# Edits to a minibinder against a DUF3299 domain-containing protein

The target was a DUF3299 domain-containing protein from Burkholderiales.

Target sequence: MRSLRAFGLAAGIALAAAGHAAHAQQAPHDPQTQMLPDARGAVPWSLLTRTSIQKVDGRLGPKFPDALRPLHGQTVKLQGYIIPLEPGLKHRRLLLSAWSPSCPFCLTAGPEAMVEVQMRRAVAHSLDAIVLQGRLQLLDNDPAGLFYRLVDAEPAAL

Starting binder sequence: PSKEYYEKMIEEEYPDVPLEELEDFYDSASKIVEKYAGEAIMRENGDDHKNYFSALRDYIEKRRNQ

In silico complex, binder last:
């Protein structure tokens, strides 16, 4: 399967227009009640959310599924909603979430449904899901309890 | 950074941003940050967020009255 750049995930840019034109009529996804569905070309949230908690030597940490481990250190694409981590209209550092922040389930989402992102260049805020490309890190012992980081990230298309 | 720091930054950087865009951003982003304020990763920047959104709210009100 070649790149599917025609998917309107970049429609989240700049808030200039409602992104509904980019995902016209295929919007069976309801961001207020549903996690983002898996998108072709992105690491699936159905895989990322399978990471569970394990205890080793009295310390709690993630247990990553075997299918996820080869992606450590690899350049991948992720799709998700912005959760701001720093003040401002643009985000150099953000959380990318499987859940829209307007969703009631976001309060119960754990680190398996989030990725800390370190952008190469700051990205403009968007209420729509965005697509980012960067190098994925699986985190064994993050001080903030995160499981995932995407570094050297930049906007992309699927 | 203090609220005064963000007041100065906003006065310098946001005059060309349409008021409606500032309002939409404030309404969504402040609720998001408030929702996640208890998370460990957010707590490291939490006071900065409070100062920033307080300054932004004041700036929006100022622009509405112009």
């Amino acid at each position: 399967m070649r790149s599917l750049r025609a998917f309107g995930l970049a429609a989240g840019i700049a808030l200039a227009a409602a992104g509904h034109a980019a995902h016209a009529q295929q919007a069976p996804h309801d961001p207020q009640t549903q996690m983002l569905p898996d998108a072709r070309g992105a690491v699936p949230w159905s895989l990322l959310t399978r990471t569970s908690i394990q205890k080793v030597d009295g310390r709690l940490g993630p247990k990553f599924p075997d299918a996820l481990r080869p992606l450590h250190g690899q350049t991948v694409k992720l799709q998700g909603y912005i959760i701001p981590l720093e003040p401002g209209l643009k985000h150099r550092r953000l959380l990318l979430s499987a859940w829209s922040p307007s969703c009631p389930f976001c309060l119960t989402a754990g680190p398996e449904a989030m990725v800390e992102v370190q952008m190469r260049r700051a990205v403009a805020h968007s209420l729509d899901a965005i697509v980012l490309q960067g190098r994925l890190q699986l985190l064994d012992n993050d001080p903030a309890g995160l499981f995932y980081r995407l570094v050297d990230a930049e906007p992309a298309a699927l | 950074p203090s609220k005064e720091y963000y007041e100065k930054m906003i006065e310098e950087e946001y005059p060309d941003v349409p008021l409606e865009e500032l309002e939409d951003f404030y309404d969504s982003a402040s609720k998001i940050v408030e929702k996640y304020a208890g998370e460990a990763i957010m707590r490291e920047n939490g006071d900065d967020h409070k100062n920033y959104f307080s300054a932004l709210r004041d700036y929006i009100e100022k622009r509405r009255n112009q």

All structures and effects on binding were computed, and none was measured.

## p.Val33Met/p.Asp48Glu/p.Tyr52Leu

The predicted effect of p.Val33Met/p.Asp48Glu/p.Tyr52Leu was strongly negative relative to the starting design. In binder helix 3, Tyr52 had rested on target Pro87 and Gly88, a loop segment suited to a flat ring. Binder Val33 and Asp48 had only grazed target Pro84 and Pro87, respectively. The mutant could not be placed reliably, so loss of the ring was a plausible but unproven cause.

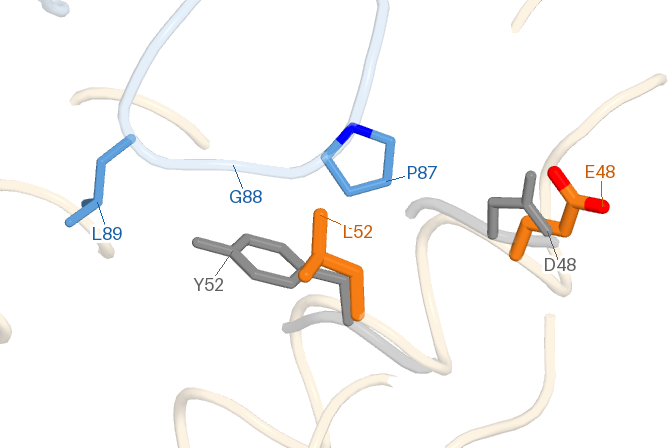
Edits p.Tyr52Leu/p.Asp48Glu on the earlier pose near target Pro87, Gly88 and Leu89, with old side chains gray, new ones orange and target residues blue. Here and below, any dashes link polar atoms that lie close in one sampled model; the text follows the consensus of the predictions, so the two can differ.

## p.Asp48Ser/p.Tyr52Arg

Also made from the starting design, p.Asp48Ser/p.Tyr52Arg had a large negative predicted effect. No dependable binding arrangement emerged. A flexible, charged arginine may have been a poor substitute for the ring against target Pro87 and Gly88, although the serine could also have contributed.

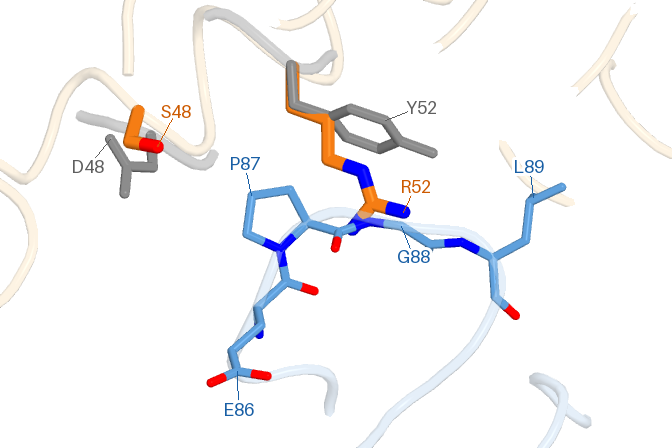
Edits p.Tyr52Arg/p.Asp48Ser overlaid on the earlier pose beside target Glu86 through Leu89.

## p.Ala40Pro/p.Asp48Met

For p.Ala40Pro/p.Asp48Met, the predicted effect was positive, and this mutant became the running best. Binder Pro40 kept alanine's contact with target Ala144, while Met48 packed against target Pro87, which aspartate had scarcely reached. In helix 2, binder Val33 gained packing with target Pro84, and Tyr36 with target Pro101 and Thr108. Proline may have steadied the start of helix 3, but neither edit was tested alone.

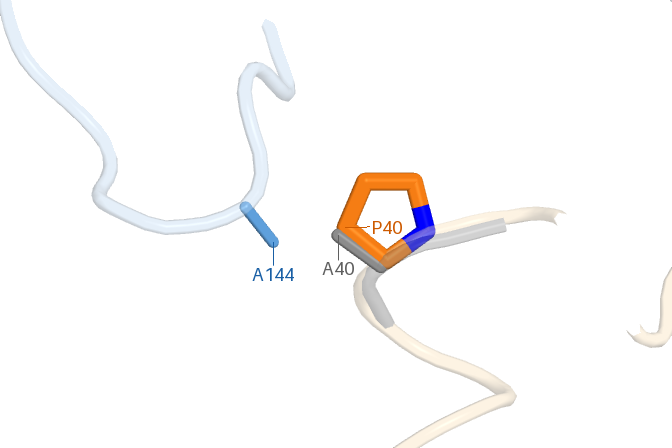
Edit p.Ala40Pro beside target Ala144.

## p.Leu22Met/p.Lys35Val

The helix 2 edits p.Leu22Met/p.Lys35Val had a negative predicted effect and were not kept. Binder Lys35 had hydrogen-bonded to the backbone of target Pro101, Cys103 and Cys106 and leaned on Thr108. Valine, whose side chain cannot donate hydrogen bonds, only met target Leu107. Binder Met22 lost leucine's contact with target Leu89, and Tyr36 parted from target Thr108. Losses at either edited site could explain the decline.

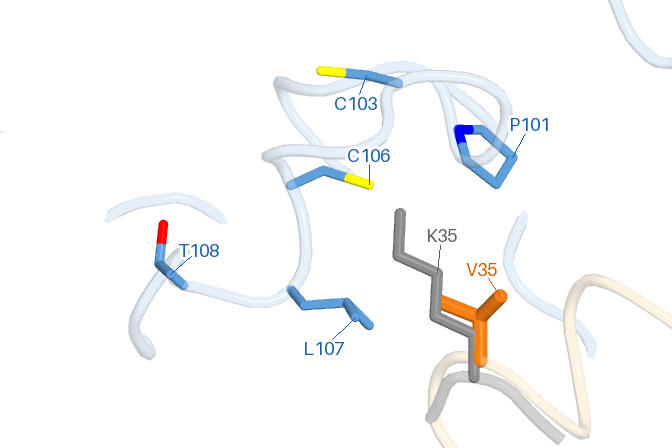
Edit p.Lys35Val with target Pro101, Cys103, Cys106, Leu107 and Thr108.

## p.Ile32Trp/p.Lys35Ile

A strongly negative effect was predicted for p.Ile32Trp/p.Lys35Ile. Binder Ile32, in helix 2, had lain against target Ile83, Pro84 and Pro101. Tryptophan gave up Pro84, reached target Cys106 and Leu107, and hydrogen-bonded to the Pro101 backbone. Binder Ile35 touched Leu107 but lacked lysine's backbone bonds.

Elsewhere, binder Asp24 replaced Ser28 on target Leu127, binder Ala29 and His49 replaced Val33 on target Pro84, and binder Leu22 left target Leu89. The new contacts apparently did not offset this rearrangement and the missing lysine.

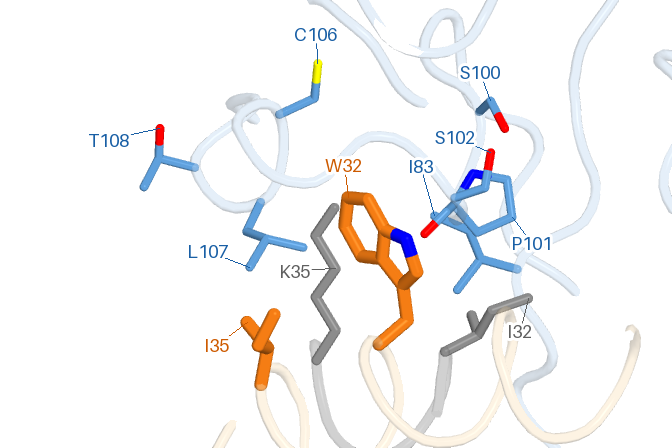
Edits p.Ile32Trp/p.Lys35Ile among target residues including Ile83, Pro101, Cys106 and Leu107.

## p.Met48Asp/p.Arg57Lys

Mutant p.Met48Asp/p.Arg57Lys showed a positive predicted effect and became the running best, with Pro40 retained. The restored binder Asp48 packed against target Pro87, as methionine had, and neither arginine nor lysine at position 57 of helix 3 made a lasting target contact. The contacts did not explain the gain, though the result suggested that Met48 had been dispensable.

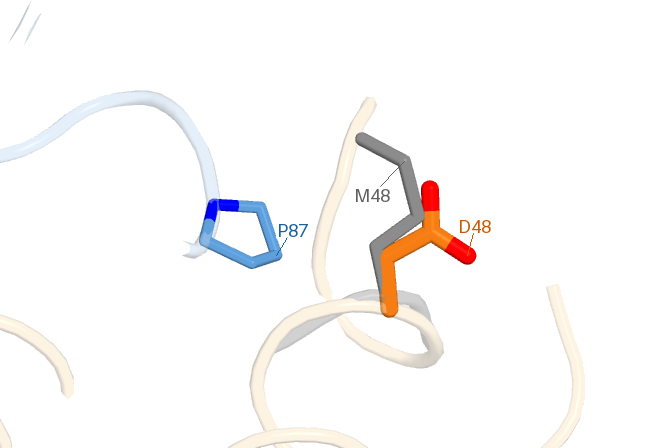
Edit p.Met48Asp next to target Pro87.

## p.Glu7Asp/p.His49Leu

The predicted effect of p.Glu7Asp/p.His49Leu was roughly neutral, leaving the running best unchanged. Position 7, in binder helix 1, had no stable target contact in either form. In helix 3, Leu49 preserved histidine's packing against target Leu85, Glu86 and Pro87 but lost its hydrogen bond to the Glu86 backbone. Binder Lys35 gained a bond to the backbone of target Cys106, while Phe25 left target Gly88. Packing may therefore have mattered more than hydrogen bonding at position 49.

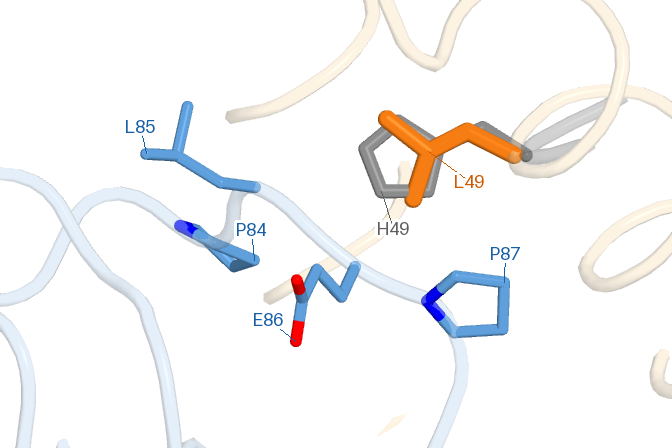
Edit p.His49Leu alongside target Pro84 through Pro87.

## p.Tyr6Phe/p.Tyr52Val

With p.Tyr6Phe/p.Tyr52Val, the predicted effect was strongly negative. Both binder tyrosines had contacted target Pro87, with Tyr52 also covering Gly88, and the mutant's position on the target was uncertain. Phenylalanine removed only a hydroxyl from helix 1, whereas valine removed a whole ring from helix 3, making it the likelier cause.

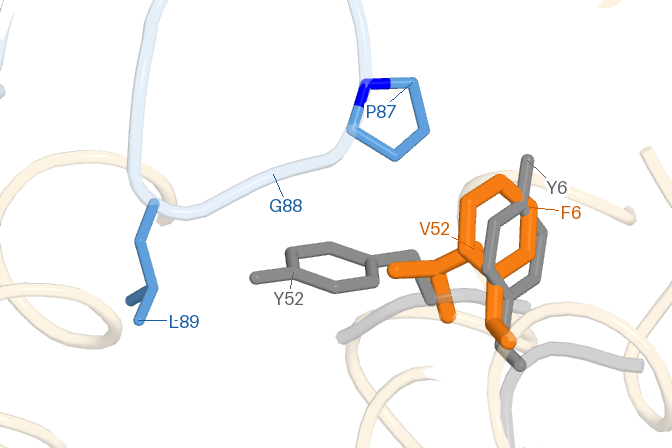
Edits p.Tyr52Val/p.Tyr6Phe superimposed on the earlier pose near target Pro87, Gly88 and Leu89.

## p.Lys35Tyr/p.Tyr52Val

Combining p.Lys35Tyr/p.Tyr52Val gave a large negative predicted effect. No trustworthy complex was obtained. The edits removed both the amine that had bonded to the backbone of target Pro101 and Cys103 and the ring on target Pro87 and Gly88, so two separate anchors were probably disturbed.

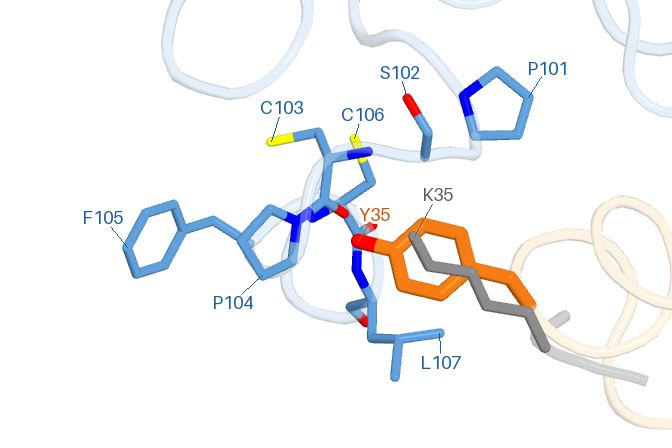
Edit p.Lys35Tyr placed on the earlier pose beside target Pro101 through Leu107.

## p.Ala29Met/p.His49Tyr

The effect predicted for p.Ala29Met/p.His49Tyr was strongly negative. Binder Ala29, in helix 2, had lightly brushed target Pro84 and His125, while His49 had fitted against target Leu85 through Pro87 and bonded to the Glu86 backbone. Enlarging both side chains may have crowded this stretch, but the mutant was too poorly positioned to confirm it.

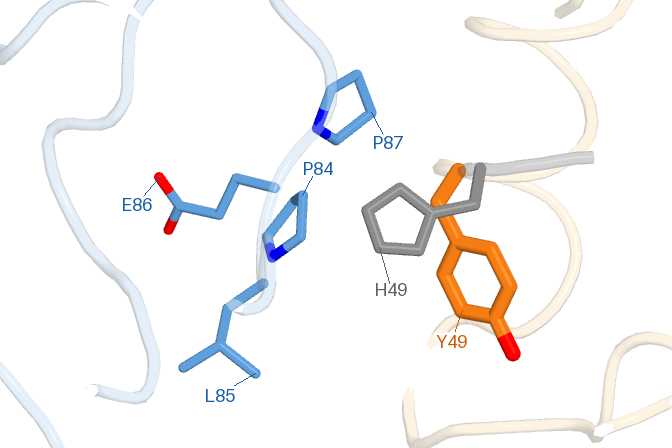
Edit p.His49Tyr overlaid on the earlier pose with target Pro84 through Pro87.

## p.Glu44Val/p.Tyr52Asn

In helix 3, p.Glu44Val/p.Tyr52Asn produced a strongly negative predicted effect. Binder Glu44 had formed a salt bridge with target Arg93, which valine cannot make. The small, polar asparagine offered little of tyrosine's surface for target Pro87 and Gly88. Either change could have accounted for the lack of a well-defined complex.

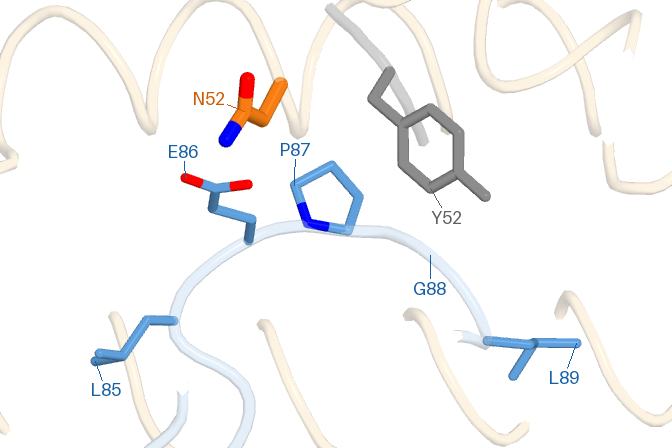
Edit p.Tyr52Asn near target Leu85 through Leu89.

## p.Leu22Phe/p.Ser28Tyr/p.Glu44Tyr

Mutant p.Leu22Phe/p.Ser28Tyr/p.Glu44Tyr had a large negative predicted effect. In the running best, binder Leu22 touched target Leu89, Ser28 hydrogen-bonded to target His125 and lay against Leu127, and Glu44 paired with target Arg93. The bulky rings may have caused crowding while removing polar interactions, though no reliable placement was available to show this.

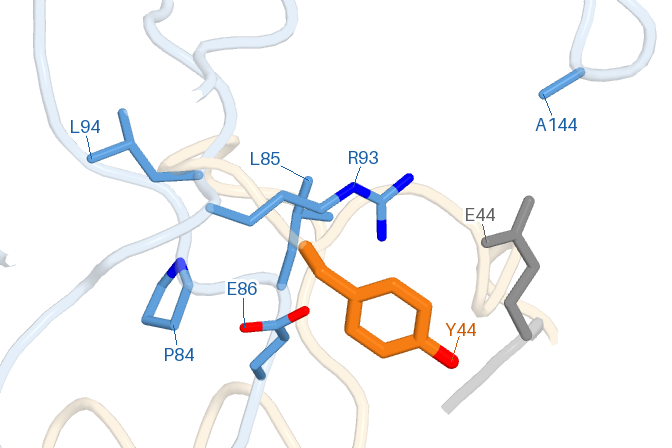
Edit p.Glu44Tyr on the earlier pose, with target residues including Leu85, Arg93 and Ala144.

## p.Ser28Ala/p.Tyr36Trp/p.Met42Ala

For p.Ser28Ala/p.Tyr36Trp/p.Met42Ala, the predicted effect was strongly negative. Binder Ala28 stayed on target Leu127 but lost the hydrogen bond to His125, and shortening binder Met42 removed its contact with target Leu85. In helix 2, Trp36 kept target Ile83 and exchanged Pro101 for Leu95, Thr108 and Met114. Its wider reach either failed to compensate for the losses or was itself unfavorable.

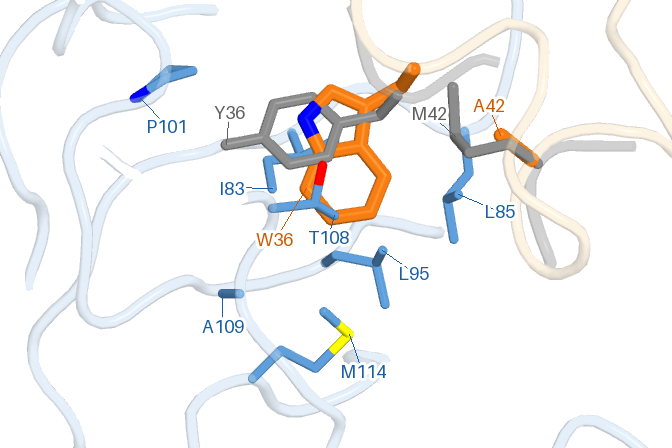
Edits p.Tyr36Trp/p.Met42Ala among target residues including Ile83, Leu85, Leu95, Pro101 and Met114.

## p.Ala29Asn/p.Asn45Val/p.His49Phe

A negative effect was predicted for p.Ala29Asn/p.Asn45Val/p.His49Phe. Binder Asn45 and His49 had hydrogen-bonded to the backbone of target Leu85 and Glu86, respectively. Val45 only skimmed Leu85, while Phe49 kept histidine's packing and, like Asn29, settled against target Pro84.

The binder shifted: its Ile32 gained target Leu107, but Leu22 lost target Leu89, Phe25 lost target Gly88, and Ser28 lost its bond to target His125. Because leucine had been tolerated at position 49, losing histidine's hydrogen bond seemed an insufficient explanation.

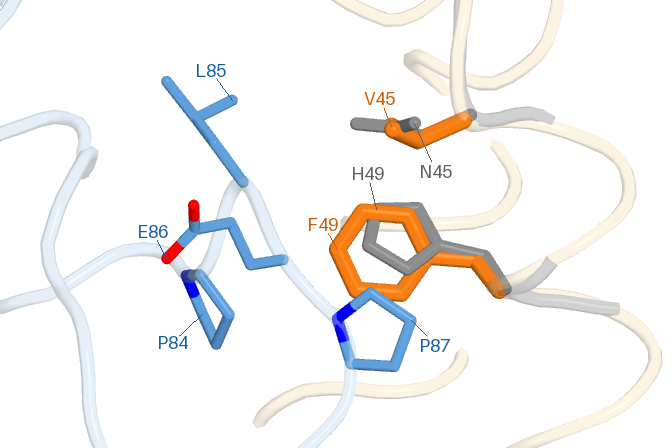
Edits p.His49Phe/p.Asn45Val near target Pro84 through Pro87, with the old binder laid onto the new pose.

## p.Glu20Lys/p.Glu39Met/p.Asp47Glu

The predicted effect of p.Glu20Lys/p.Glu39Met/p.Asp47Glu was positive, and all three edits entered the running best. Binder Glu39, in the loop between helices 2 and 3, had made no persistent contact, whereas methionine reached target Leu95 and Met114. Binder Met42 also gained packing with target Ile83. A flexible nonpolar side chain on these hydrophobic strand residues was the likeliest source of the gain. Binder positions 20 and 47 engaged no target residue steadily before or after, but indirect contributions could not be excluded.

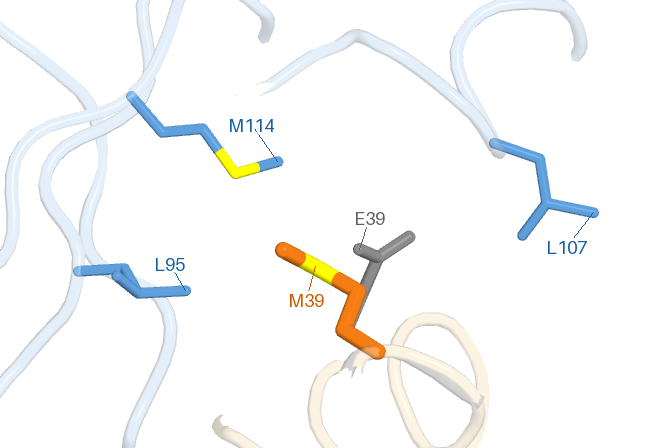
Edit p.Glu39Met with target Leu95, Leu107 and Met114.

## p.Met42Val/p.Asp48Gln

Against the new running best, p.Met42Val/p.Asp48Gln had a strongly negative predicted effect. Binder Val42 lost methionine's contact with target Ile83, and Gln48 lost aspartate's contact with target Pro87. The binder moved, separating its Ser28, Met39 and Glu44 from target His125, Leu95 and Arg93, respectively. Like alanine earlier, valine may have been too short for position 42, although neither was tested alone.

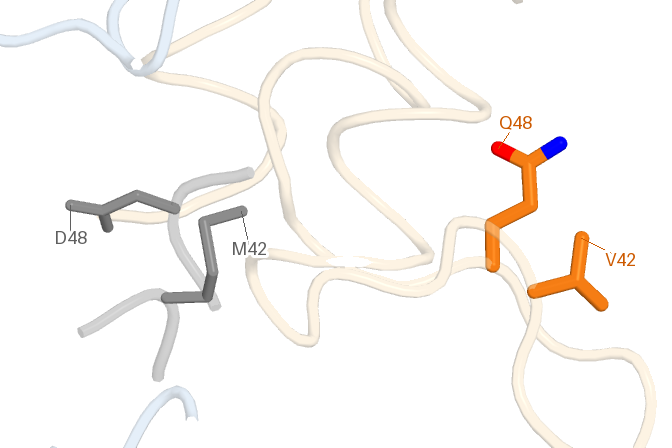
Edits p.Met42Val/p.Asp48Gln, with the old binder laid onto the new pose and no target residue near enough to draw.

## p.Phe25Tyr/p.Ile41Asn

Mutant p.Phe25Tyr/p.Ile41Asn showed a large negative predicted effect and was not kept. Binder Ile41, in helix 3, had nestled among target Leu85, Leu95, Ala144 and Leu146, whereas asparagine made only glancing contacts. Binder Met42 also lost target Ile83. In helix 2, Tyr25 retained target Leu89 and His125 and replaced packing against Gly88 with a hydrogen bond to its backbone. Placing a polar amide in a hydrophobic patch was probably the more damaging change.

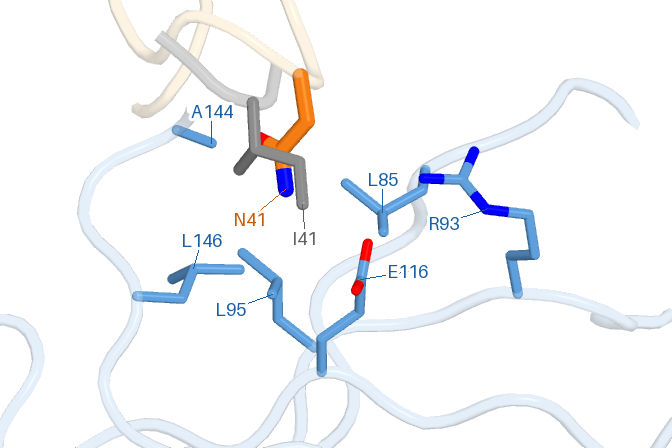
Edit p.Ile41Asn among target Leu85, Arg93, Leu95, Glu116, Ala144 and Leu146.

## The overall best design

The best design carried p.Glu20Lys/p.Glu39Met/p.Ala40Pro/p.Asp47Glu/p.Arg57Lys. Their combined predicted effect relative to the start was strongly positive, and the interface was modelled with confidence.

Final binder sequence: PSKEYYEKMIEEEYPDVPLKELEDFYDSASKIVEKYAGMPIMRENGEDHKNYFSALKDYIEKRRNQ

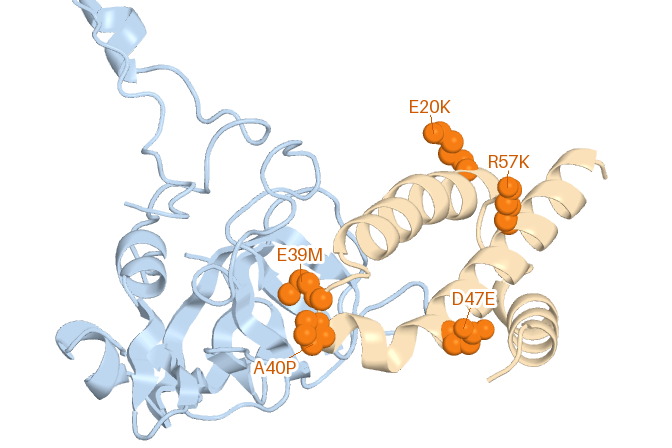
The final complex, with the target pale blue, the binder pale orange and side chains differing from the start as orange spheres.

## What the predictions favored

The predictions favored hydrophobic coverage of target Ile83, Pro84, Leu85, Leu95 and Met114, supplied by binder Ile32, Val33, Tyr36, Met39, Ile41 and Met42. Along target Pro87 through Leu89, they favored the ring of binder Tyr52, accompanied by packing from Tyr6, Tyr14, Val17, Leu22, Phe25 and Asp48. Binder position 49 accepted histidine or leucine.

The preferred polar contacts were binder Lys35 with the backbone of target Pro101 and Cys103, Ser28 with target His125, Asn45 with the backbone of target Leu85, and Glu44 with target Arg93.

The predictions argued against replacing binder Tyr52 or Lys35, shortening Met42, making Ile41 polar, or adding bulk at positions 28, 29, 32, 36 and 49. Because every mutant combined edits, these preferences remained inferences, best supported at positions 52 and 35, where several different replacements all accompanied negative predicted effects.